# Substitutions in a nanobody against an Alteromonas antitoxin-domain protein

The starting design is a 122-residue nanobody (VHH) with no reliably modelled position on its target, an Antitoxin Xre/MbcA/ParS-like toxin-binding domain-containing protein from Alteromonas. All structures and binding outcomes here are computed predictions, and none comes from an experiment.

Target, possibly one domain of the protein: MTNAELVELLGISVSTLSRRANAGKLGVGESEKVVRLVQMINAGITLFDGNKEKAMSWLKSPSRGLNGIQPITMISTYAGTSEVLAFIGRLEHGVYC

Starting design: QVQLQESGGGLVQPGGSLTLSCAASGYDSFVFYTGWFRQAPGKENEGVAAILSFAGRTTYADSVKGRFTISRDNAKDTVYLRMNSLKPEDTAIYYCASTDDDDFFPKNAHYWGQGTQVTVSS

Numbering runs sequentially along each chain and follows no antibody scheme. Each mutant is compared with its parent, the best design so far.

1. In silico, the affinity of Phe30Gly+Thr59Arg declines relative to the parent. CDR1 loses an aromatic ring and CDR2 gains a positive charge, but neither design can be placed reliably, so contacts cannot explain the result.

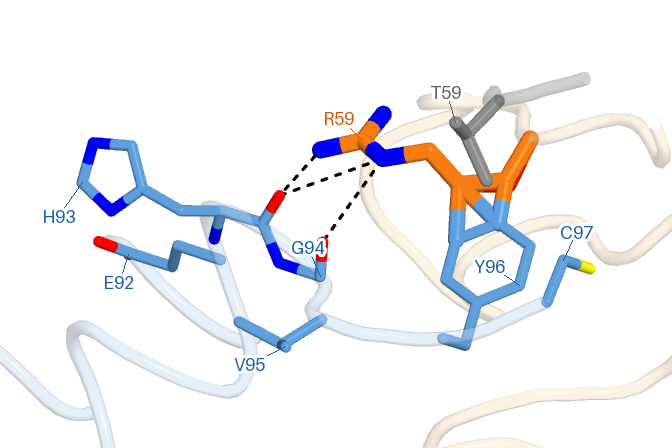
Thr59Arg with target Glu92 through Cys97, showing the old side chain in gray, the new one in orange and target residues in blue. Throughout, dashed lines are the polar contacts of just the one model drawn; the text counts only contacts that most of the models share.

2. With Phe32Asp+Asp102Trp, predicted binding comes out weaker. CDR1 trades a ring for an acid, and CDR3 does the reverse. The placement stays uncertain, leaving the cause open, and the starting design remains the parent.

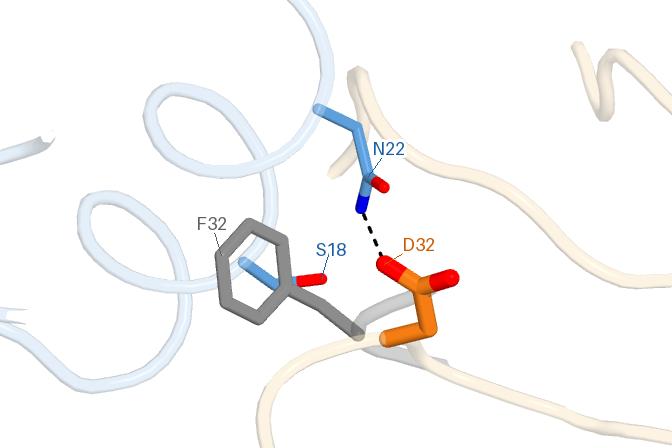
Phe32Asp with target Ser18 and Asn22, the old binder overlaid on the new pose.

3. Asp103Arg improves predicted affinity and becomes the parent. Reversing this CDR3 charge yields a credible pose. The new arginine lies near target Arg90, where like charges should repel, so its local contacts do not explain the gain.

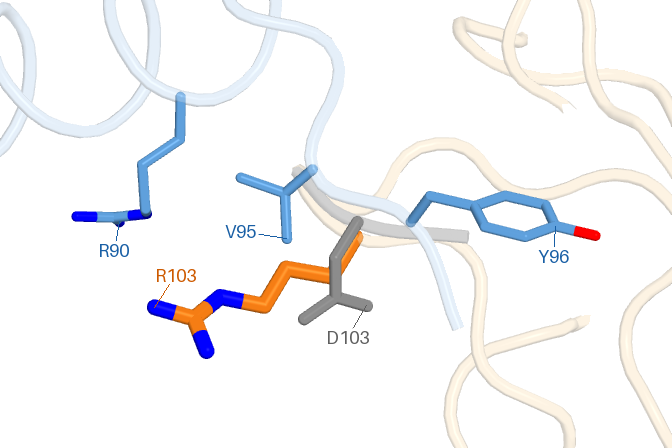
Asp103Arg with target Arg90, Val95 and Tyr96.

4. Binding after Ala50Leu+Phe105Met is predicted to be weaker. In the parent, CDR2 Ala50 makes no lasting contact, while CDR3 Phe105 rests against target Tyr96. The mutant has no dependable pose; either the added bulk or the lost aromatic pairing could be responsible.

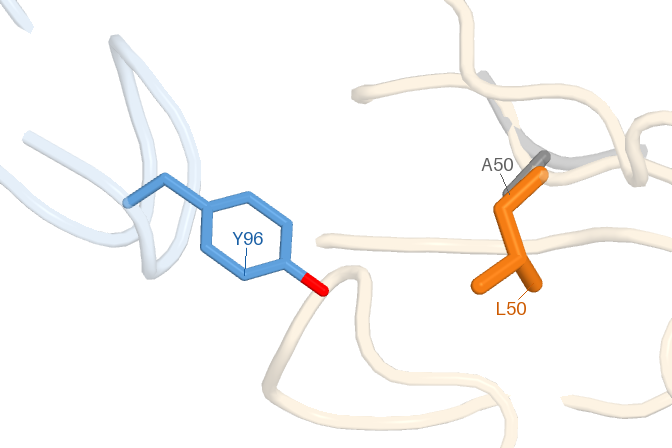
Ala50Leu with target Tyr96.

5. In silico, Phe30Thr+Phe105Met lowers affinity. The parent's CDR1 Phe30 lies against target Phe48, Ser57 and Trp58, and its Phe105 against target Tyr96. Removing both rings leaves the placement unclear. Phe105Met features in both of the latest losses, but neither isolates it.

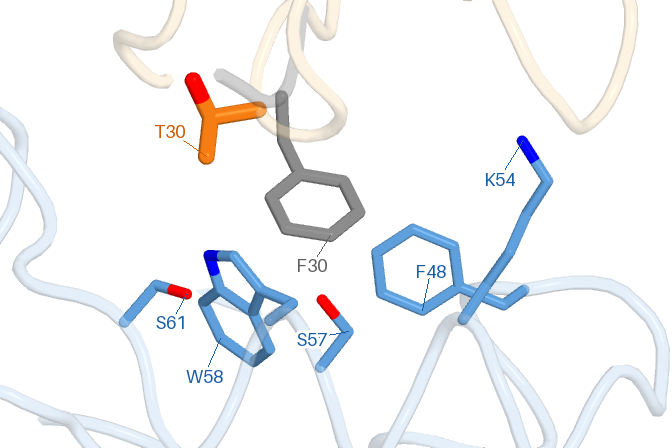
Phe30Thr with target Phe48, Lys54, Ser57, Trp58 and Ser61.

6. With Ser29Pro+Phe32Trp, modelled binding comes out weaker. In the parent's CDR1, Ser29 grazes target Arg64, and Phe32 sits among target Leu47, Phe48, Trp58 and Leu91. The pose becomes uncertain, perhaps because proline restricts the loop or tryptophan crowds this hydrophobic patch.

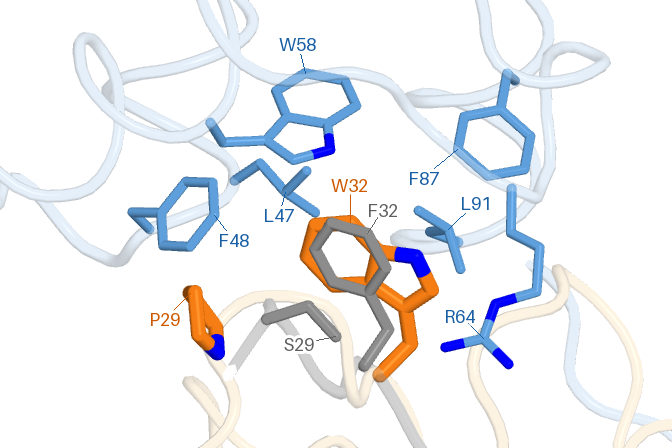
Ser29Pro+Phe32Trp with target Leu47, Phe48, Trp58, Arg64 and Leu91.

7. Phe30Val+Phe54Trp roughly retains predicted affinity, and the parent stays. Binder Val30 keeps target Phe48 and Trp58 but loses Ser57, while CDR2 Trp54 meets target Phe48 and Lys54 as phenylalanine did. Preserved hydrophobic contact may explain the tolerance.

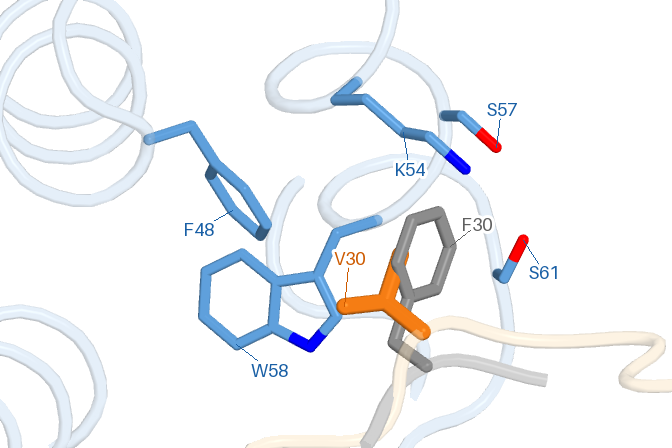
Phe30Val with target Phe48, Ser57 and Trp58.

8. Computed binding after Asp100Ser+Tyr111Phe is about the same, and the pair is not kept. In CDR3, position 100 gives up its salt bridge to target Arg64 while staying in contact, and position 111 trades a hydrogen bond to that arginine for a glancing touch. Neither polar interaction appears essential.

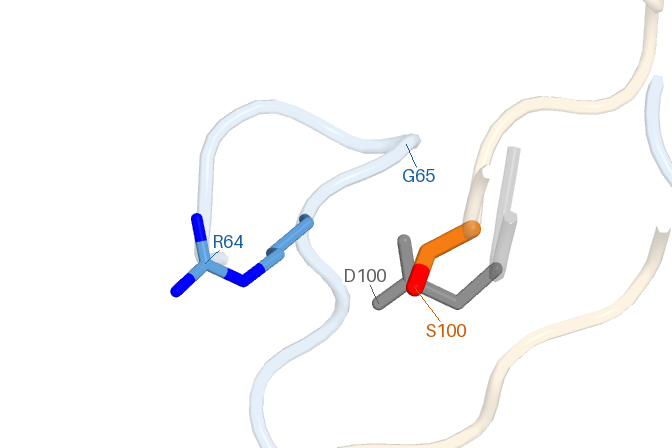
Asp100Ser with target Arg64 and Gly65.

9. In silico, affinity falls with His110Asp. The parent's CDR3 histidine leans on target Arg64. An acid might seem a natural partner, yet the mutant cannot be placed reliably. The ring may supply packing that the shorter aspartate cannot.

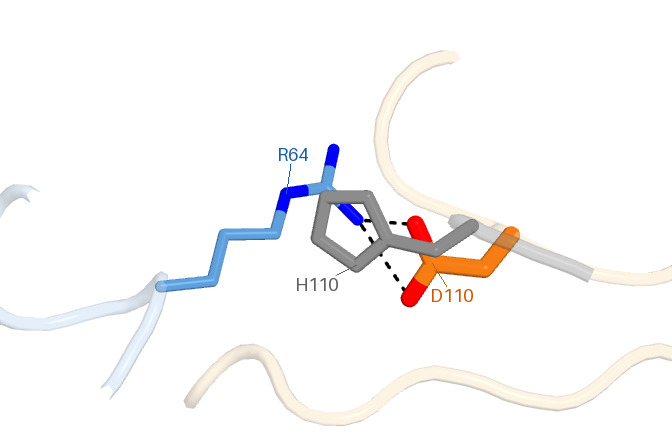
His110Asp with target Arg64.

10. With Phe32Tyr+Asp101Glu, predicted binding comes out about equal, so the parent stands. Binder Tyr32 hydrogen-bonds to target Trp58, keeps Leu91 and gains Phe87, but leaves Leu47 and Phe48. CDR3 position 101 remains marginal, and binder Phe54 loses target Lys54. Gains and losses may cancel.

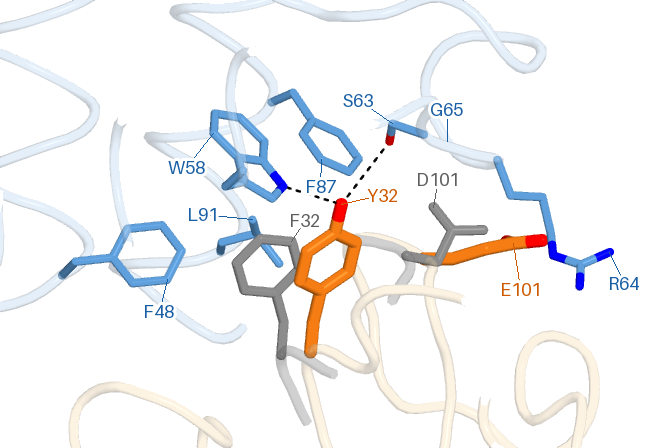
Phe32Tyr+Asp101Glu with target Phe48, Trp58, Arg64, Phe87 and Leu91.

11. Ser29Asn+Ala55Lys raises predicted affinity, and both substitutions carry forward. Binder position 29 loses its faint touch on target Arg64. In CDR2, where alanine had no stable partner, Lys55 hydrogen-bonds to the backbone of target Thr46 and lies along Leu47 and Glu92. Lysine's reach and polar tip plausibly help, though its effect is not separated from that of Ser29Asn.

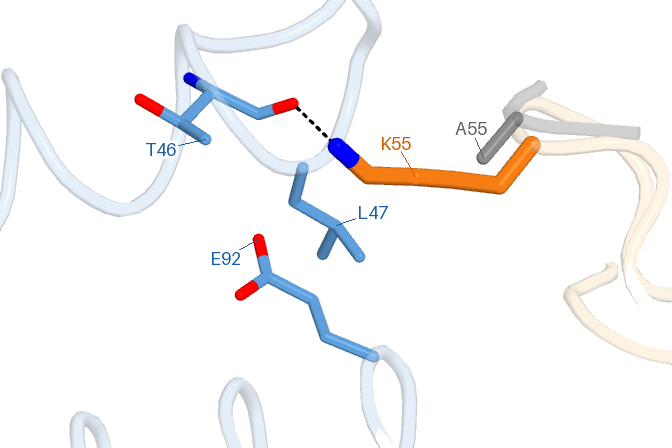
Ala55Lys with target Thr46, Leu47 and Glu92.

12. Binding after Thr59Leu+Asp102Val is expected to be weaker. CDR2 position 59 shifts from target Val95 to Tyr96. CDR3 Val102 still meets target Phe87, Arg90 and Leu91 and adds a backbone hydrogen bond with Val95, but forfeits aspartate's salt bridge to Arg90. Binder Tyr33 also loses target Leu91 and Val95. These losses may outweigh any relief from binder Arg103 no longer lying near target Arg90.

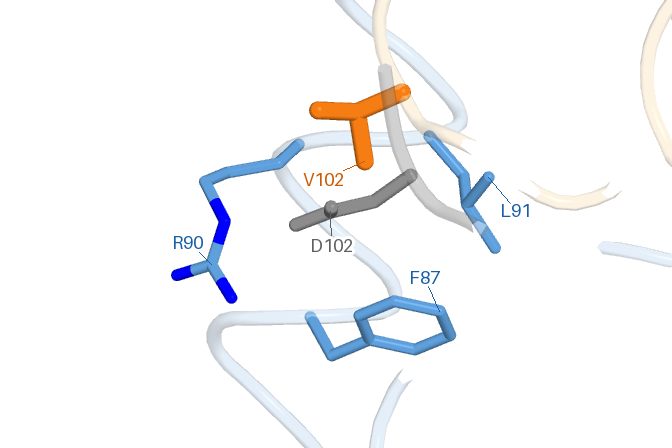
Asp102Val with target Phe87, Arg90 and Leu91.

13. In silico, Phe32Val+Phe54Met greatly improves affinity and becomes the parent. Binder Val32 keeps only target Phe48, releasing Leu47, Trp58, Phe87 and Leu91. The binder's flexible Met54 retains target Phe48 and Lys54 and adds Asn51. CDR1 rearranges: its Tyr27 reaches target Lys54, and its Asn29 meets target Ser57 and hydrogen-bonds to the Trp58 backbone, while its Phe30 leaves those two residues. Binder Asp100 loses its salt bridge to target Arg64. Slimmer side chains may let the loops settle better, but neither substitution can be credited alone.

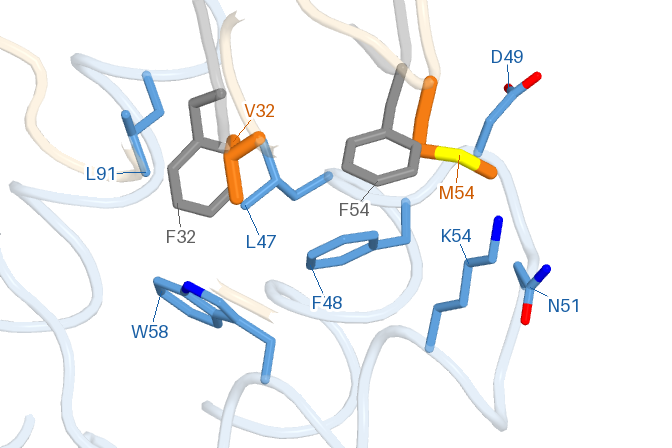
Phe32Val+Phe54Met with target Leu47, Phe48, Asn51, Lys54, Trp58 and Leu91.

14. With Phe30Ser+Val31Ile, predicted binding comes out far weaker. The parent's Phe30 now rests on target Arg64, while its neighbour Val31 has no consistent contact. The mutant lacks a clear pose, possibly because serine cannot replace a broad ring against arginine, although this pair alone cannot assign the cause.

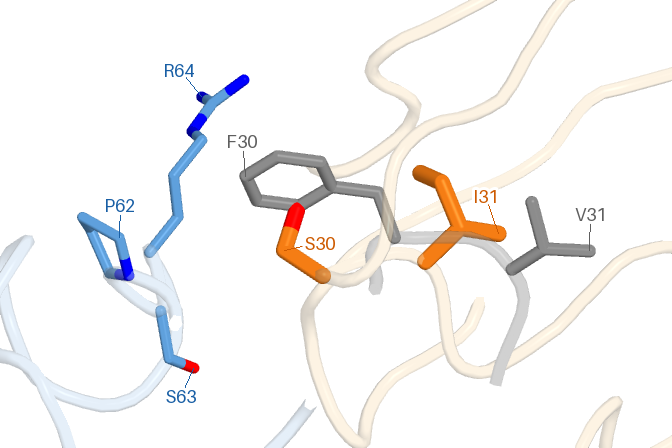
Phe30Ser+Val31Ile with target Pro62, Ser63 and Arg64.

15. Lys107Gly+His110Asp sharply diminishes predicted affinity. Both parent residues engage target Arg64, Lys107 through a backbone hydrogen bond and His110 through packing. The placement becomes unreliable. Glycine may loosen CDR3, compounding a substitution that was unfavorable alone in mutant 9.

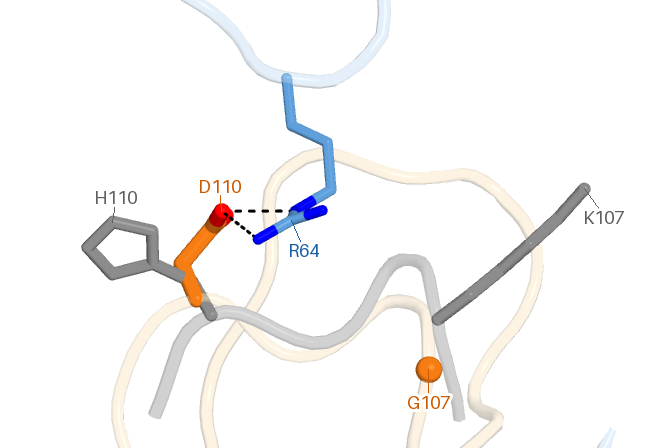
Lys107Gly+His110Asp with target Arg64.

16. Modelled binding after Tyr33Leu+His110Asp is weaker. CDR1 Tyr33 hydrogen-bonds to the backbone of target Leu91 and covers Leu91, Gly94 and Val95; leucine, lacking the ring and hydroxyl, meets Tyr96 instead. Binder Asp110 forms a salt bridge with target Arg64, and binder Val32, Ala50 and Leu52 gain contacts. These apparently fail to compensate, as binder Tyr27 and Asn29 also lose target Lys54 and Trp58, respectively.

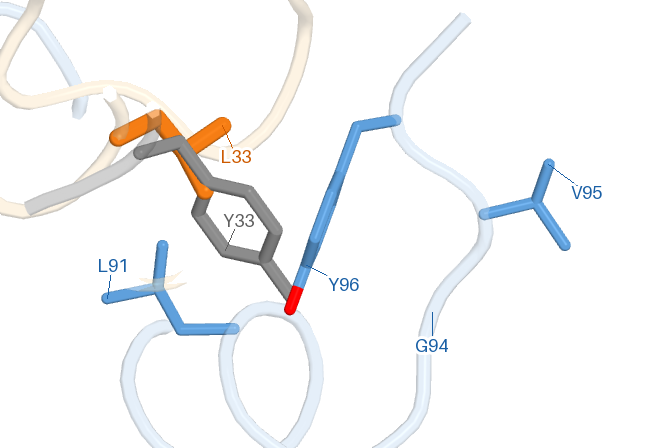
Tyr33Leu with target Leu91, Gly94, Val95 and Tyr96.

17. In silico, affinity drops steeply with Asn108Glu. CDR3 Asn108 makes a backbone hydrogen bond to target Arg64, and the mutant has no trustworthy pose. Glutamate offers the same backbone atoms, so its longer, charged side chain may disturb the loop shape that presents them.

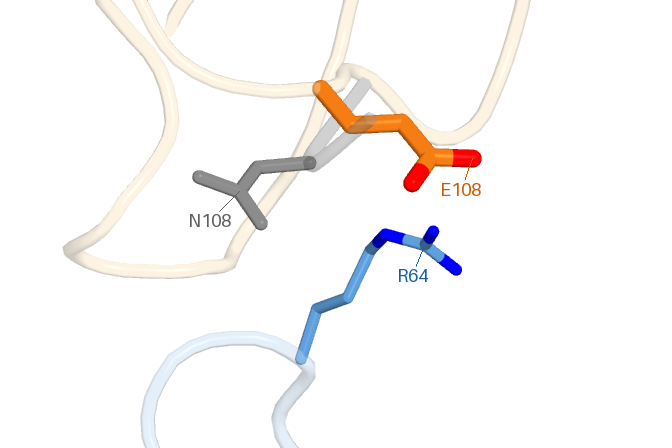
Asn108Glu with target Arg64, the mutant overlaid on the earlier design's pose.

18. With Thr34Ile+His110Asp, computed binding comes out far weaker. CDR1 position 34 has no lasting contact in either form, and binder Asp110 again replaces packing with a salt bridge to target Arg64. Binder Phe30 gains target Trp58 and Ser61, and binder Val32 gains Trp58. However, binder Tyr27 loses target Lys54, and binder Asn29 loses its hydrogen bonds to target Ser57 and Trp58. As in mutant 16, the CDR1 shift may be costly.

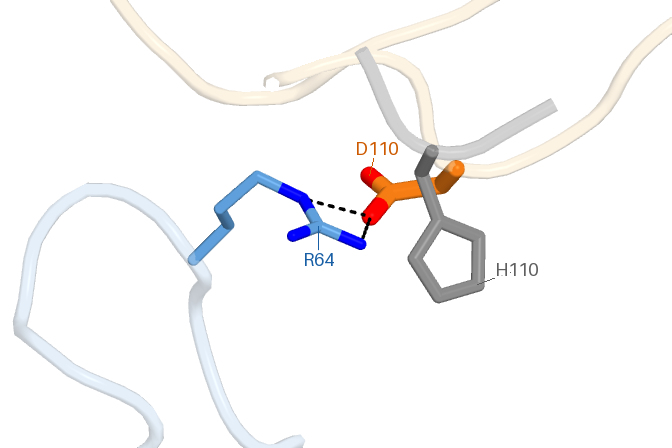
His110Asp with target Arg64.

19. Val31Ile leaves predicted affinity about unchanged and is not kept. Neither side chain engages the target consistently, so the extra carbon seems harmless. This points to Phe30Ser as the likelier cause of the loss in mutant 14.

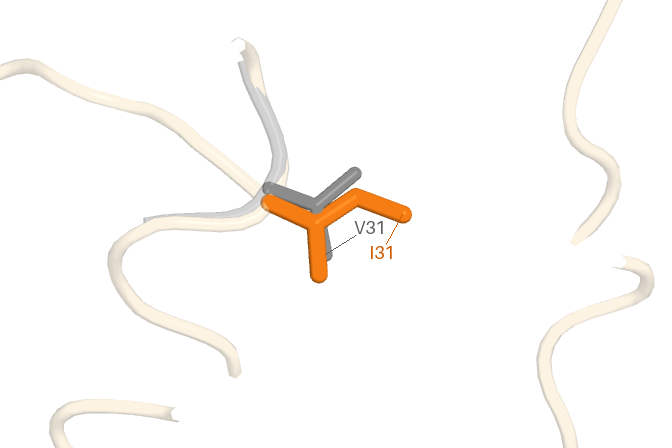
Val31Ile, with no target residue near enough to draw.

The best design overall is mutant 13, carrying Ser29Asn+Phe32Val+Phe54Met+Ala55Lys+Asp103Arg. Its predicted binding is far stronger than that of the starting design, and its interface is modelled with moderate confidence.

Final design: QVQLQESGGGLVQPGGSLTLSCAASGYDNFVVYTGWFRQAPGKENEGVAAILSMKGRTTYADSVKGRFTISRDNAKDTVYLRMNSLKPEDTAIYYCASTDDDRFFPKNAHYWGQGTQVTVSS

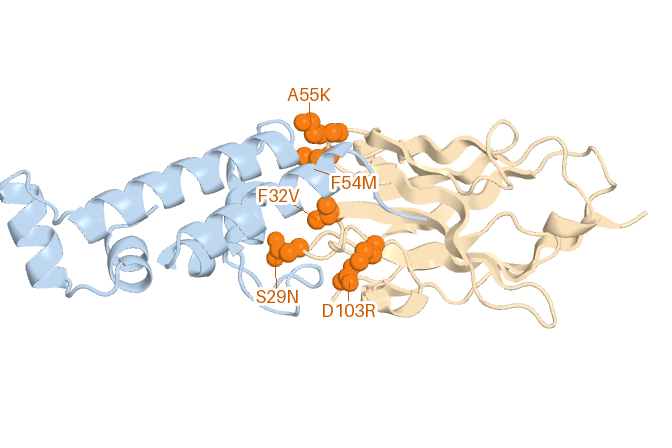
The final complex, with the target in pale blue, the binder in pale orange and side chains that differ from the start as orange spheres.

Around target Arg64, the predictions favor packing and backbone hydrogen bonds over added negative charge. That means rings at binder Phe30 and His110, and a preserved backbone at binder positions 107 to 109, including asparagine at 108. Near target Phe48, they favor modest hydrophobic side chains, binder Val32 together with Met54. In that arrangement, the binder's aromatic Tyr27 reaches target Lys54, and its polar Asn29 hydrogen-bonds to target Ser57, Trp58 and Ser61.

Along the target's C-terminal stretch, the favored design uses its Tyr33 for packing and a hydrogen bond to Leu91, its acidic Asp102 for a salt bridge to Arg90, and its long, basic Lys55 for another to Glu92. Binder Arg57, Thr59 and Phe104 add hydrogen bonds to the target backbone. Arginine is also favored at binder position 103, though contacts do not show why.

The predictions argue against the acids tried at binder positions 108 and 110. With less certainty, because the substitutions came in pairs, they also disfavor glycine or small polar residues at 30, tryptophan or aspartate at 32, and giving up Tyr33, Asp102 or Phe105.